The target is an (S)-ureidoglycine aminohydrolase cupin domain-containing protein from Actinomycetes.

Target sequence: MAPLTGTAVSGTISLAEIPWPAPVAVPNAVEGTPMSRIVYLVDDTSRQAGIWSCSTGAFESNHCGYVECVHIVDGAAELRGEDGTVWKVGPGTLLVIPDGWVGTWHVTKPITKSFAIFRAAPEAGPATSC

Starting nanobody, numbered sequentially along the chain: EVQLVESGGGLVQPGGSLRLSCAASDYLFSYYSMGWYRQAPGKGREFVAAINSRGSTYYADSVKGRFTISRDNSKNTVYLQMNSLRAEDTAVYYCAAAWGPEASWNYWGQGTQVTVSS

Here is the predicted structure of the unmutated complex.
Amino acid sequence: MAPLTGTAVSGTISLAEIPWPAPVAVPNAVEGTPMSRIVYLVDDTSRQAGIWSCSTGAFESNHCGYVECVHIVDGAAELRGEDGTVWKVGPGTLLVIPDGWVGTWHVTKPITKSFAIFRAAPEAGPATSC
Amino acid sequence: EVQLVESGGGLVQPGGSLRLSCAASDYLFSYYSMGWYRQAPGKGREFVAAINSRGSTYYADSVKGRFTISRDNSKNTVYLQMNSLRAEDTAVYYCAAAWGPEASWNYWGQGTQVTVSS
Repeated sequence: MAPLTGTAVSGTISLAEIPWPAPVAVPNAVEGTPMSRIVYLVDDTSRQAGIWSCSTGAFESNHCGYVECVHIVDGAAELRGEDGTVWKVGPGTLLVIPDGWVGTWHVTKPITKSFAIFRAAPEAGPATSC
Repeated sequence: EVQLVESGGGLVQPGGSLRLSCAASDYLFSYYSMGWYRQAPGKGREFVAAINSRGSTYYADSVKGRFTISRDNSKNTVYLQMNSLRAEDTAVYYCAAAWGPEASWNYWGQGTQVTVSS
């Protein structure tokens, strides 16, 4: 299946048939060498949706200007917020990661998530609250 | 849609310095995480450095202490200052941008060649 860009896809794709690209090292790793892959089904100026996978390790995460809706398909992780909140996630978990969330993903079993992201238009000028 | 244009590559002797620049076309630049990757002939694309929208910086172990990533949001530009260059730093350097999940680099530049040779 060809890579998807900028357009909603109608139809179905099974997990075994996802056209994963070569993995990319997660730049903000704090433990191990987590490697991630991503396939976009929707990608435009206000929205993204698709599927993401990542090997074990830990990395910092910063949500700036968007809300992320997540369904964990497989694997396991803990999401540890800067405020001390901990979310343990595994197959079947649904969660919303709010705009402004800062924390760390601790991937304990290679993980796959489906996601949808809704972006807000930023204010003109010096918005630094990310 | 974001377009990224790298510049500043070239030929340099070992121990020398170069500064790469990457200009972005999108006024929403301040929301993007920006990064640099490199690819040597016959090898996969390797992470070099990244800077998130809050200004936090991240580096591959192989470049820590030698390379510095920075951004100037007023100019929609990210920089990579490369000092103490070594032969193994020879590669095409790519600028990347993301606004979404970690390592969701949606946008890539065309690359700029850096060659470290005596």

All structures and binding outcomes here come from a prediction model, not from measurements.

The first variant is G100W in the nanobody's CDR3, where the glycine backbone hydrogen bonds to target Y66. It ranks far lower than the starting design, and the model cannot place it reliably on the target. A backbone lying this close to the target probably leaves no room for an indole ring.

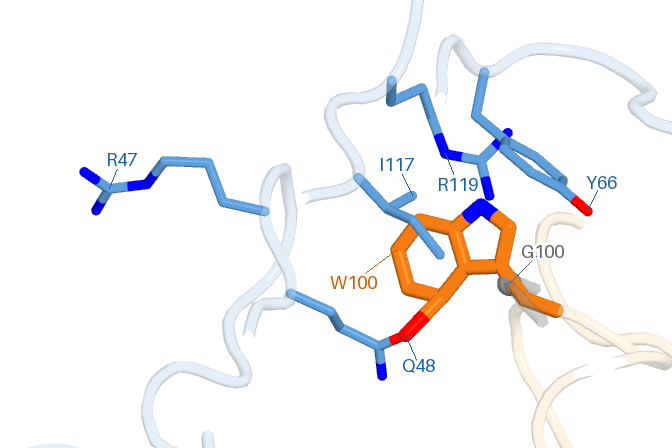
G100W near target Q48, Y66 and R119, with the old side chain in gray, the new one in orange and target residues in blue. Each close-up shows one of several predicted models, with close polar atoms joined by dashes; the description keeps to bonds found in a majority of the models.

S104I changes another CDR3 residue that hydrogen bonds through its backbone, here to target Y40. The predicted effect is strongly negative, with no trustworthy binding arrangement. Isoleucine keeps the same backbone atoms, but its branched bulk may crowd the loop out of position.

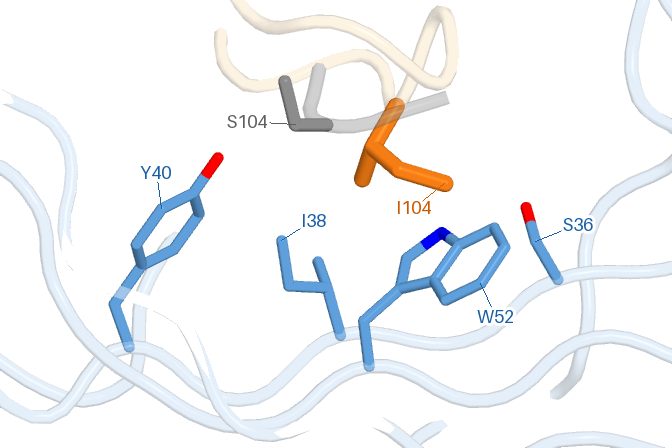
S104I with target S36, I38, Y40 and W52.

Next come N52S in CDR2 and Y107F in CDR3, whose original residues only graze target N62 and D43, respectively. The pair scores far below the starting design and gives no dependable complex. Such light contacts don't explain the drop, and either change could be responsible.

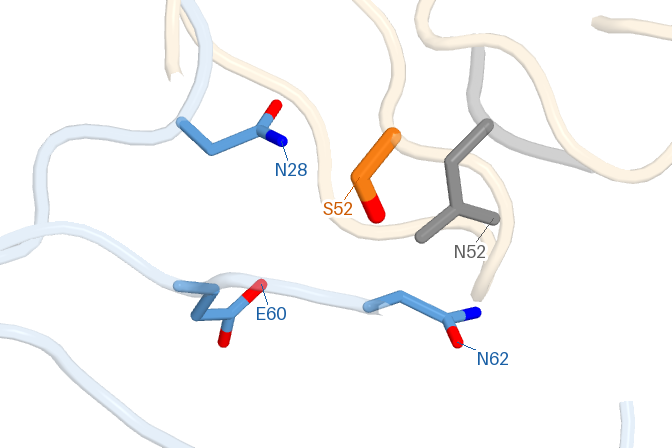
N52S beside target N28, E60 and N62.

L28K in CDR1 is combined with A103G in CDR3. The leucine rests on target P122, while the alanine brushes target V26, P27 and S36. This variant comes out ahead in the prediction and becomes the current lead.

The new lysine lies against target R119 despite their shared positive charge, and the glycine just skims target V24 and S36. Binder W99 also shifts, gaining contacts with target S46, R47 and Q48 but losing a hydrogen bond to the backbone of target C64. Binder Y37 and A50 lose their contacts with target V24 and P27. Glycine may let CDR3 settle differently, but neither change can be credited separately.

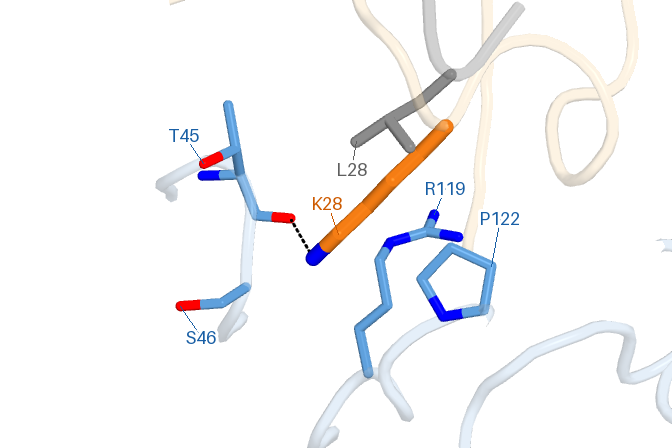
L28K with target T45, S46, R119 and P122.

E102D shortens a CDR3 glutamate that sits against target F59 and S61, hydrogen bonds to target N28, and uses its backbone to bond with target S36 and W52. It ranks far lower than the current lead, and its placement is uncertain. The charge is unchanged, which suggests that the side chain's reach matters.

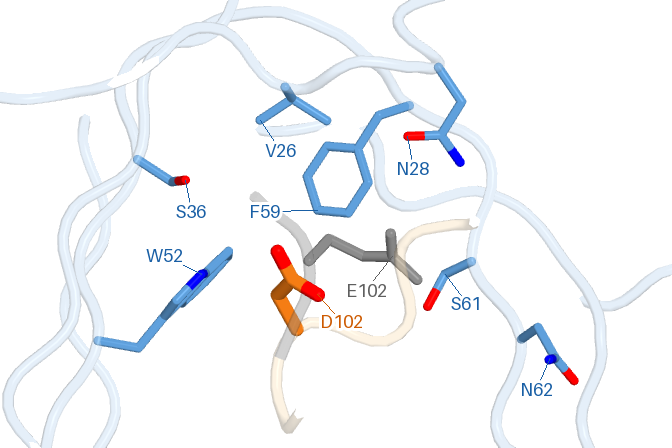
E102D among target N28, S36, W52, F59 and S61.

P101V replaces the neighboring proline, which nestles among target I38, W52, K113, F115 and I117. The predicted effect is positive, so the valine joins K28 and G103 in the current lead.

Valine keeps the hydrophobic contacts with target I38, W52 and F115 and adds a backbone hydrogen bond to target Q48. Unlike proline, it has a backbone NH to donate, so it may gain by satisfying a polar neighbor while still filling a greasy patch. Binder W99 also returns to its earlier contacts around target C64, G65 and R119.

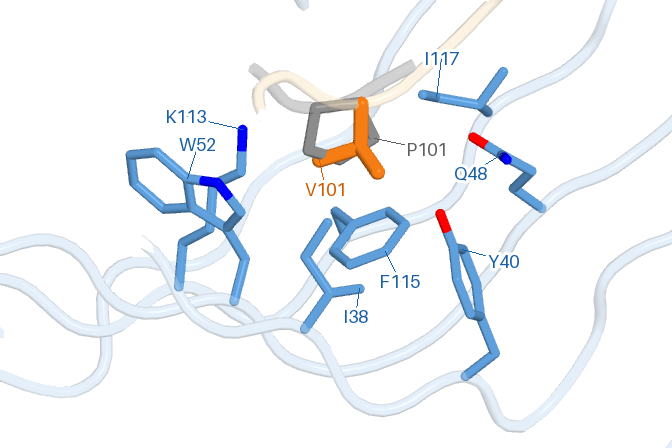
P101V with target I38, Q48, W52, F115 and I117.

W99I alters the CDR3 tryptophan that lies across target G65, Y66 and R119. Its ring NH hydrogen bonds to the backbone of target C64, and its own backbone bonds to target R119. The variant falls far behind in the prediction, with no convincing fit. Isoleucine is hydrophobic too, but it likely cannot replace the broad, flat ring and its hydrogen bond.

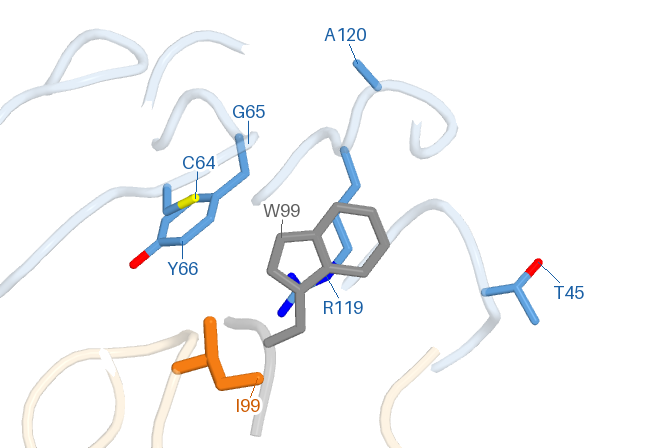
W99I next to target C64, G65, Y66 and R119.

S30Y and V101T are tried together. The CDR1 serine hydrogen bonds to the backbone of target A127, and the CDR3 valine contacts target I38, W52 and F115, with a backbone bond to target Q48. This combination scores far below the current lead, and the model finds no reliable way to dock it. Threonine may put an unwelcome hydroxyl in the hydrophobic patch, or tyrosine may be too large to stand in for serine. The pair doesn't tell us which.

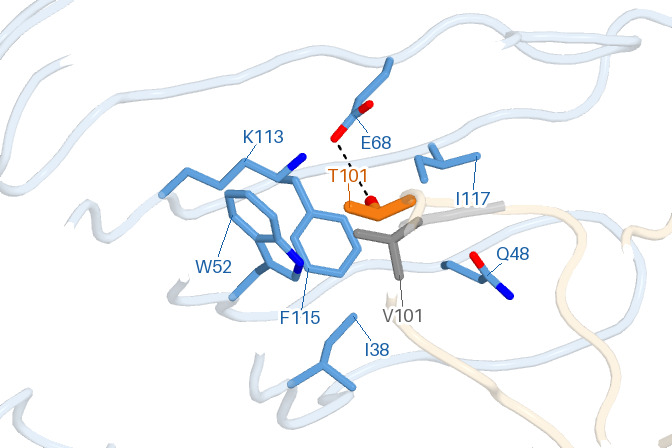
V101T with target I38, Q48, W52 and F115.

W99Q puts an amide in place of the indole that covers target G65, Y66 and R119 and bonds to the backbone of target C64. It ranks much lower and yields no credible complex. Glutamine can donate a hydrogen bond, so a donor alone appears insufficient without the ring's surface.

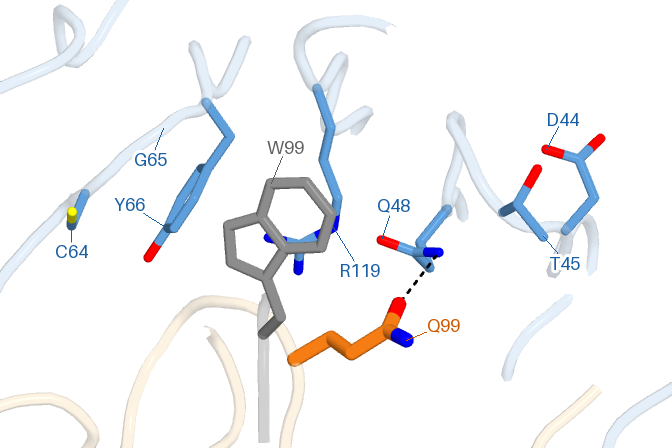
W99Q near target C64, G65, Y66 and R119.

Y31F removes the hydroxyl from a CDR1 tyrosine in contact with target C64, G65 and A127. The variant scores about level with the current lead, which keeps its tyrosine. Phenylalanine holds all three contacts and also touches target C130, suggesting that the ring does the work here and the hydroxyl adds little.

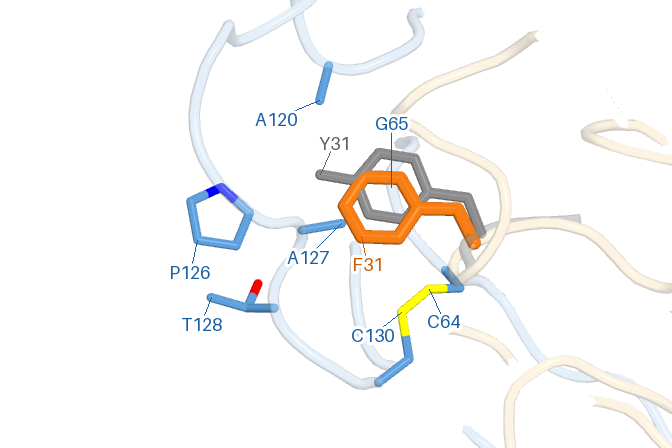
Y31F with target C64, G65, A127 and C130.

Y27Q in CDR1 is paired with E102I in CDR3. The tyrosine leans on target P122. The glutamate now hydrogen bonds to target N28 and S61, contacts target F59, and keeps its backbone bond to target W52. The predicted effect is heavily negative, leaving the binding arrangement unresolved. Isoleucine cannot make the glutamate's side-chain hydrogen bonds, a plausible cause, although losing the ring at binder position 27 could also contribute.

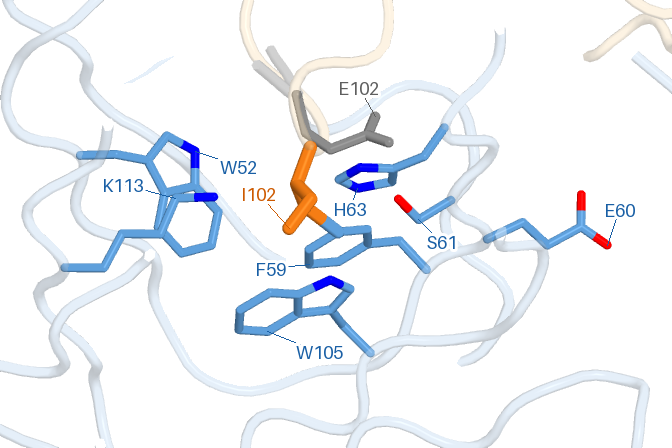
E102I among target W52, F59, S61 and K113.

S53T adds a methyl group to a CDR2 serine that hydrogen bonds to target N62 and touches target C64 and C130. It ranks higher and is carried forward as the current lead.

Threonine keeps the bond to target N62 and the contact with target C64, though not the one with target C130. Elsewhere, the nanobody's framework R45 gains a hydrogen bond to the backbone of target A2. Branching may steady the hydroxyl, but the local contacts don't clearly explain the gain.

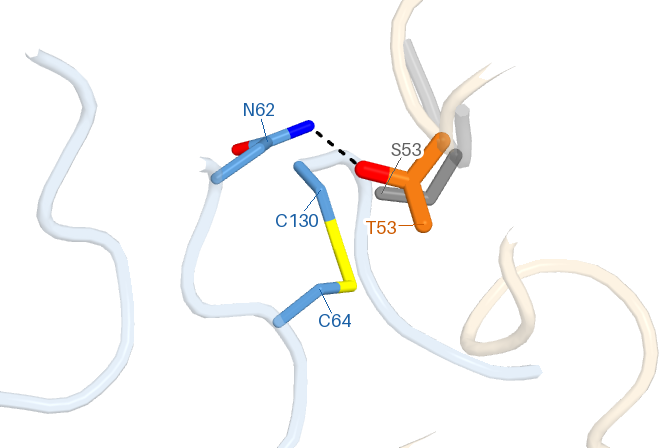
S53T beside target N62, C64 and C130.

E102Y swaps the CDR3 glutamate for an aromatic residue. In the current lead, that glutamate forms a salt bridge with target K113 and a hydrogen bond with target S61. It also lies against target W52 and F59, close to the like-charged target E68. The variant comes out far behind in the prediction and has no well-defined position on the target. Tyrosine is bulkier and cannot form the salt bridge. Taken with the aspartate result, this suggests that the site needs both glutamate's length and its carboxylate.

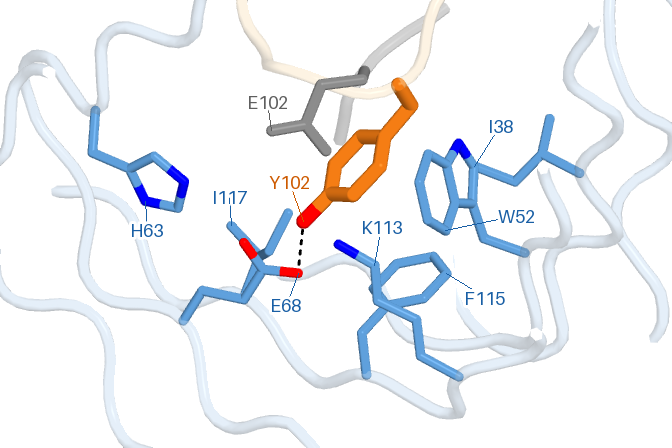
E102Y with target W52, E68, K113 and F115.

W99E introduces an acid where the tryptophan stacks against target G65, Y66 and R119 and bonds to the backbone of target C64. It scores far below the current lead, without a dependable modelled fit. Glutamate could in principle pair with the target arginine, but that apparently does not make up for losing the ring and its NH.

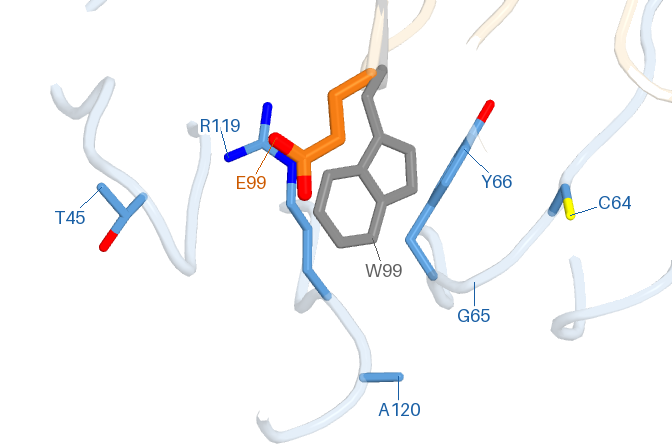
W99E laid onto the earlier design's pose, with target C64, G65, Y66 and R119.

W99Y offers a different aromatic ring for the same contacts with target C64, G65, Y66 and R119. It ranks far lower, and the model cannot settle on a placement. Tyrosine's ring is smaller and its donor sits elsewhere. All four replacements point to a need for the indole's particular size and hydrogen-bond geometry.

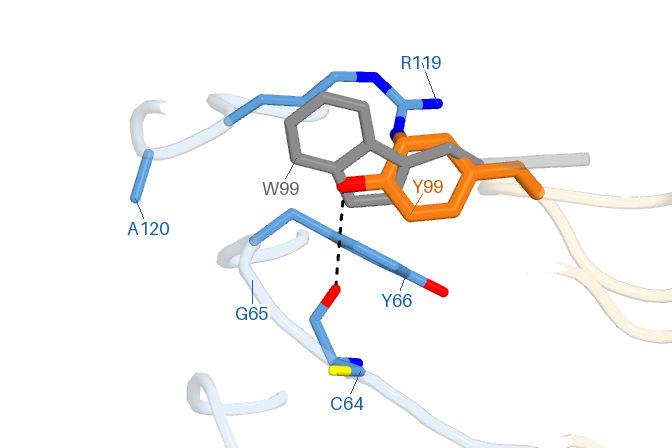
W99Y near target C64, G65, Y66 and R119.

The best design overall carries L28K, S53T, P101V and A103G. It ranks far higher than the starting nanobody, and its interface is predicted with confidence.

Final sequence: EVQLVESGGGLVQPGGSLRLSCAASDYKFSYYSMGWYRQAPGKGREFVAAINTRGSTYYADSVKGRFTISRDNSKNTVYLQMNSLRAEDTAVYYCAAAWGVEGSWNYWGQGTQVTVSS

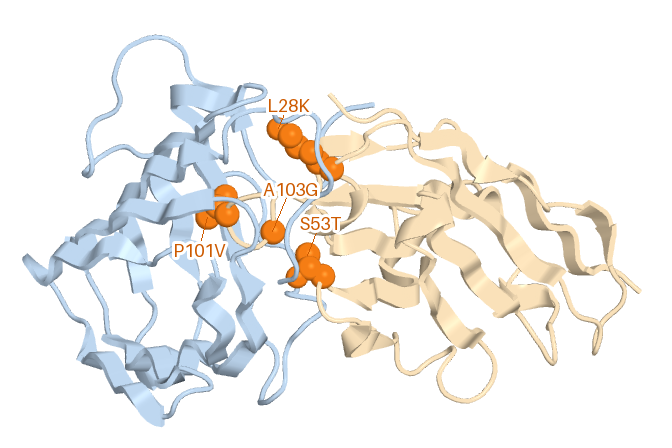
The whole final complex, with the target in pale blue, the binder in pale orange and side chains that differ from the start as orange spheres.

The predictions favor a binder anchored by CDR3 positions 99 to 102. They call for tryptophan at 99, covering target G65, Y66 and R119 and bonding to the backbone of target C64, followed by glycine at 100 against target Y66. At 101, valine is preferred to proline, fitting the hydrophobic patch of target I38, W52 and F115 while its backbone bonds to target Q48. At 102, a full-length glutamate reaches target S61 and K113.

Around that core, the model favors threonine at binder position 53 for target N62 and accepts either tyrosine or phenylalanine at 31 over target C64 and G65. Binder K28 and G103 are supported only as a pair. Binder R54 (a salt bridge to target E82), Y58 and N106 (hydrogen bonds to target E60, and to target Y40 and D43) and the framework contacts with the target's N-terminus round out the modelled interface, though none is tested by a change.

On these predictions, avoid bulky side chains at binder positions 100 and 104, and avoid replacing W99 or E102, even with close relatives such as tyrosine or aspartate.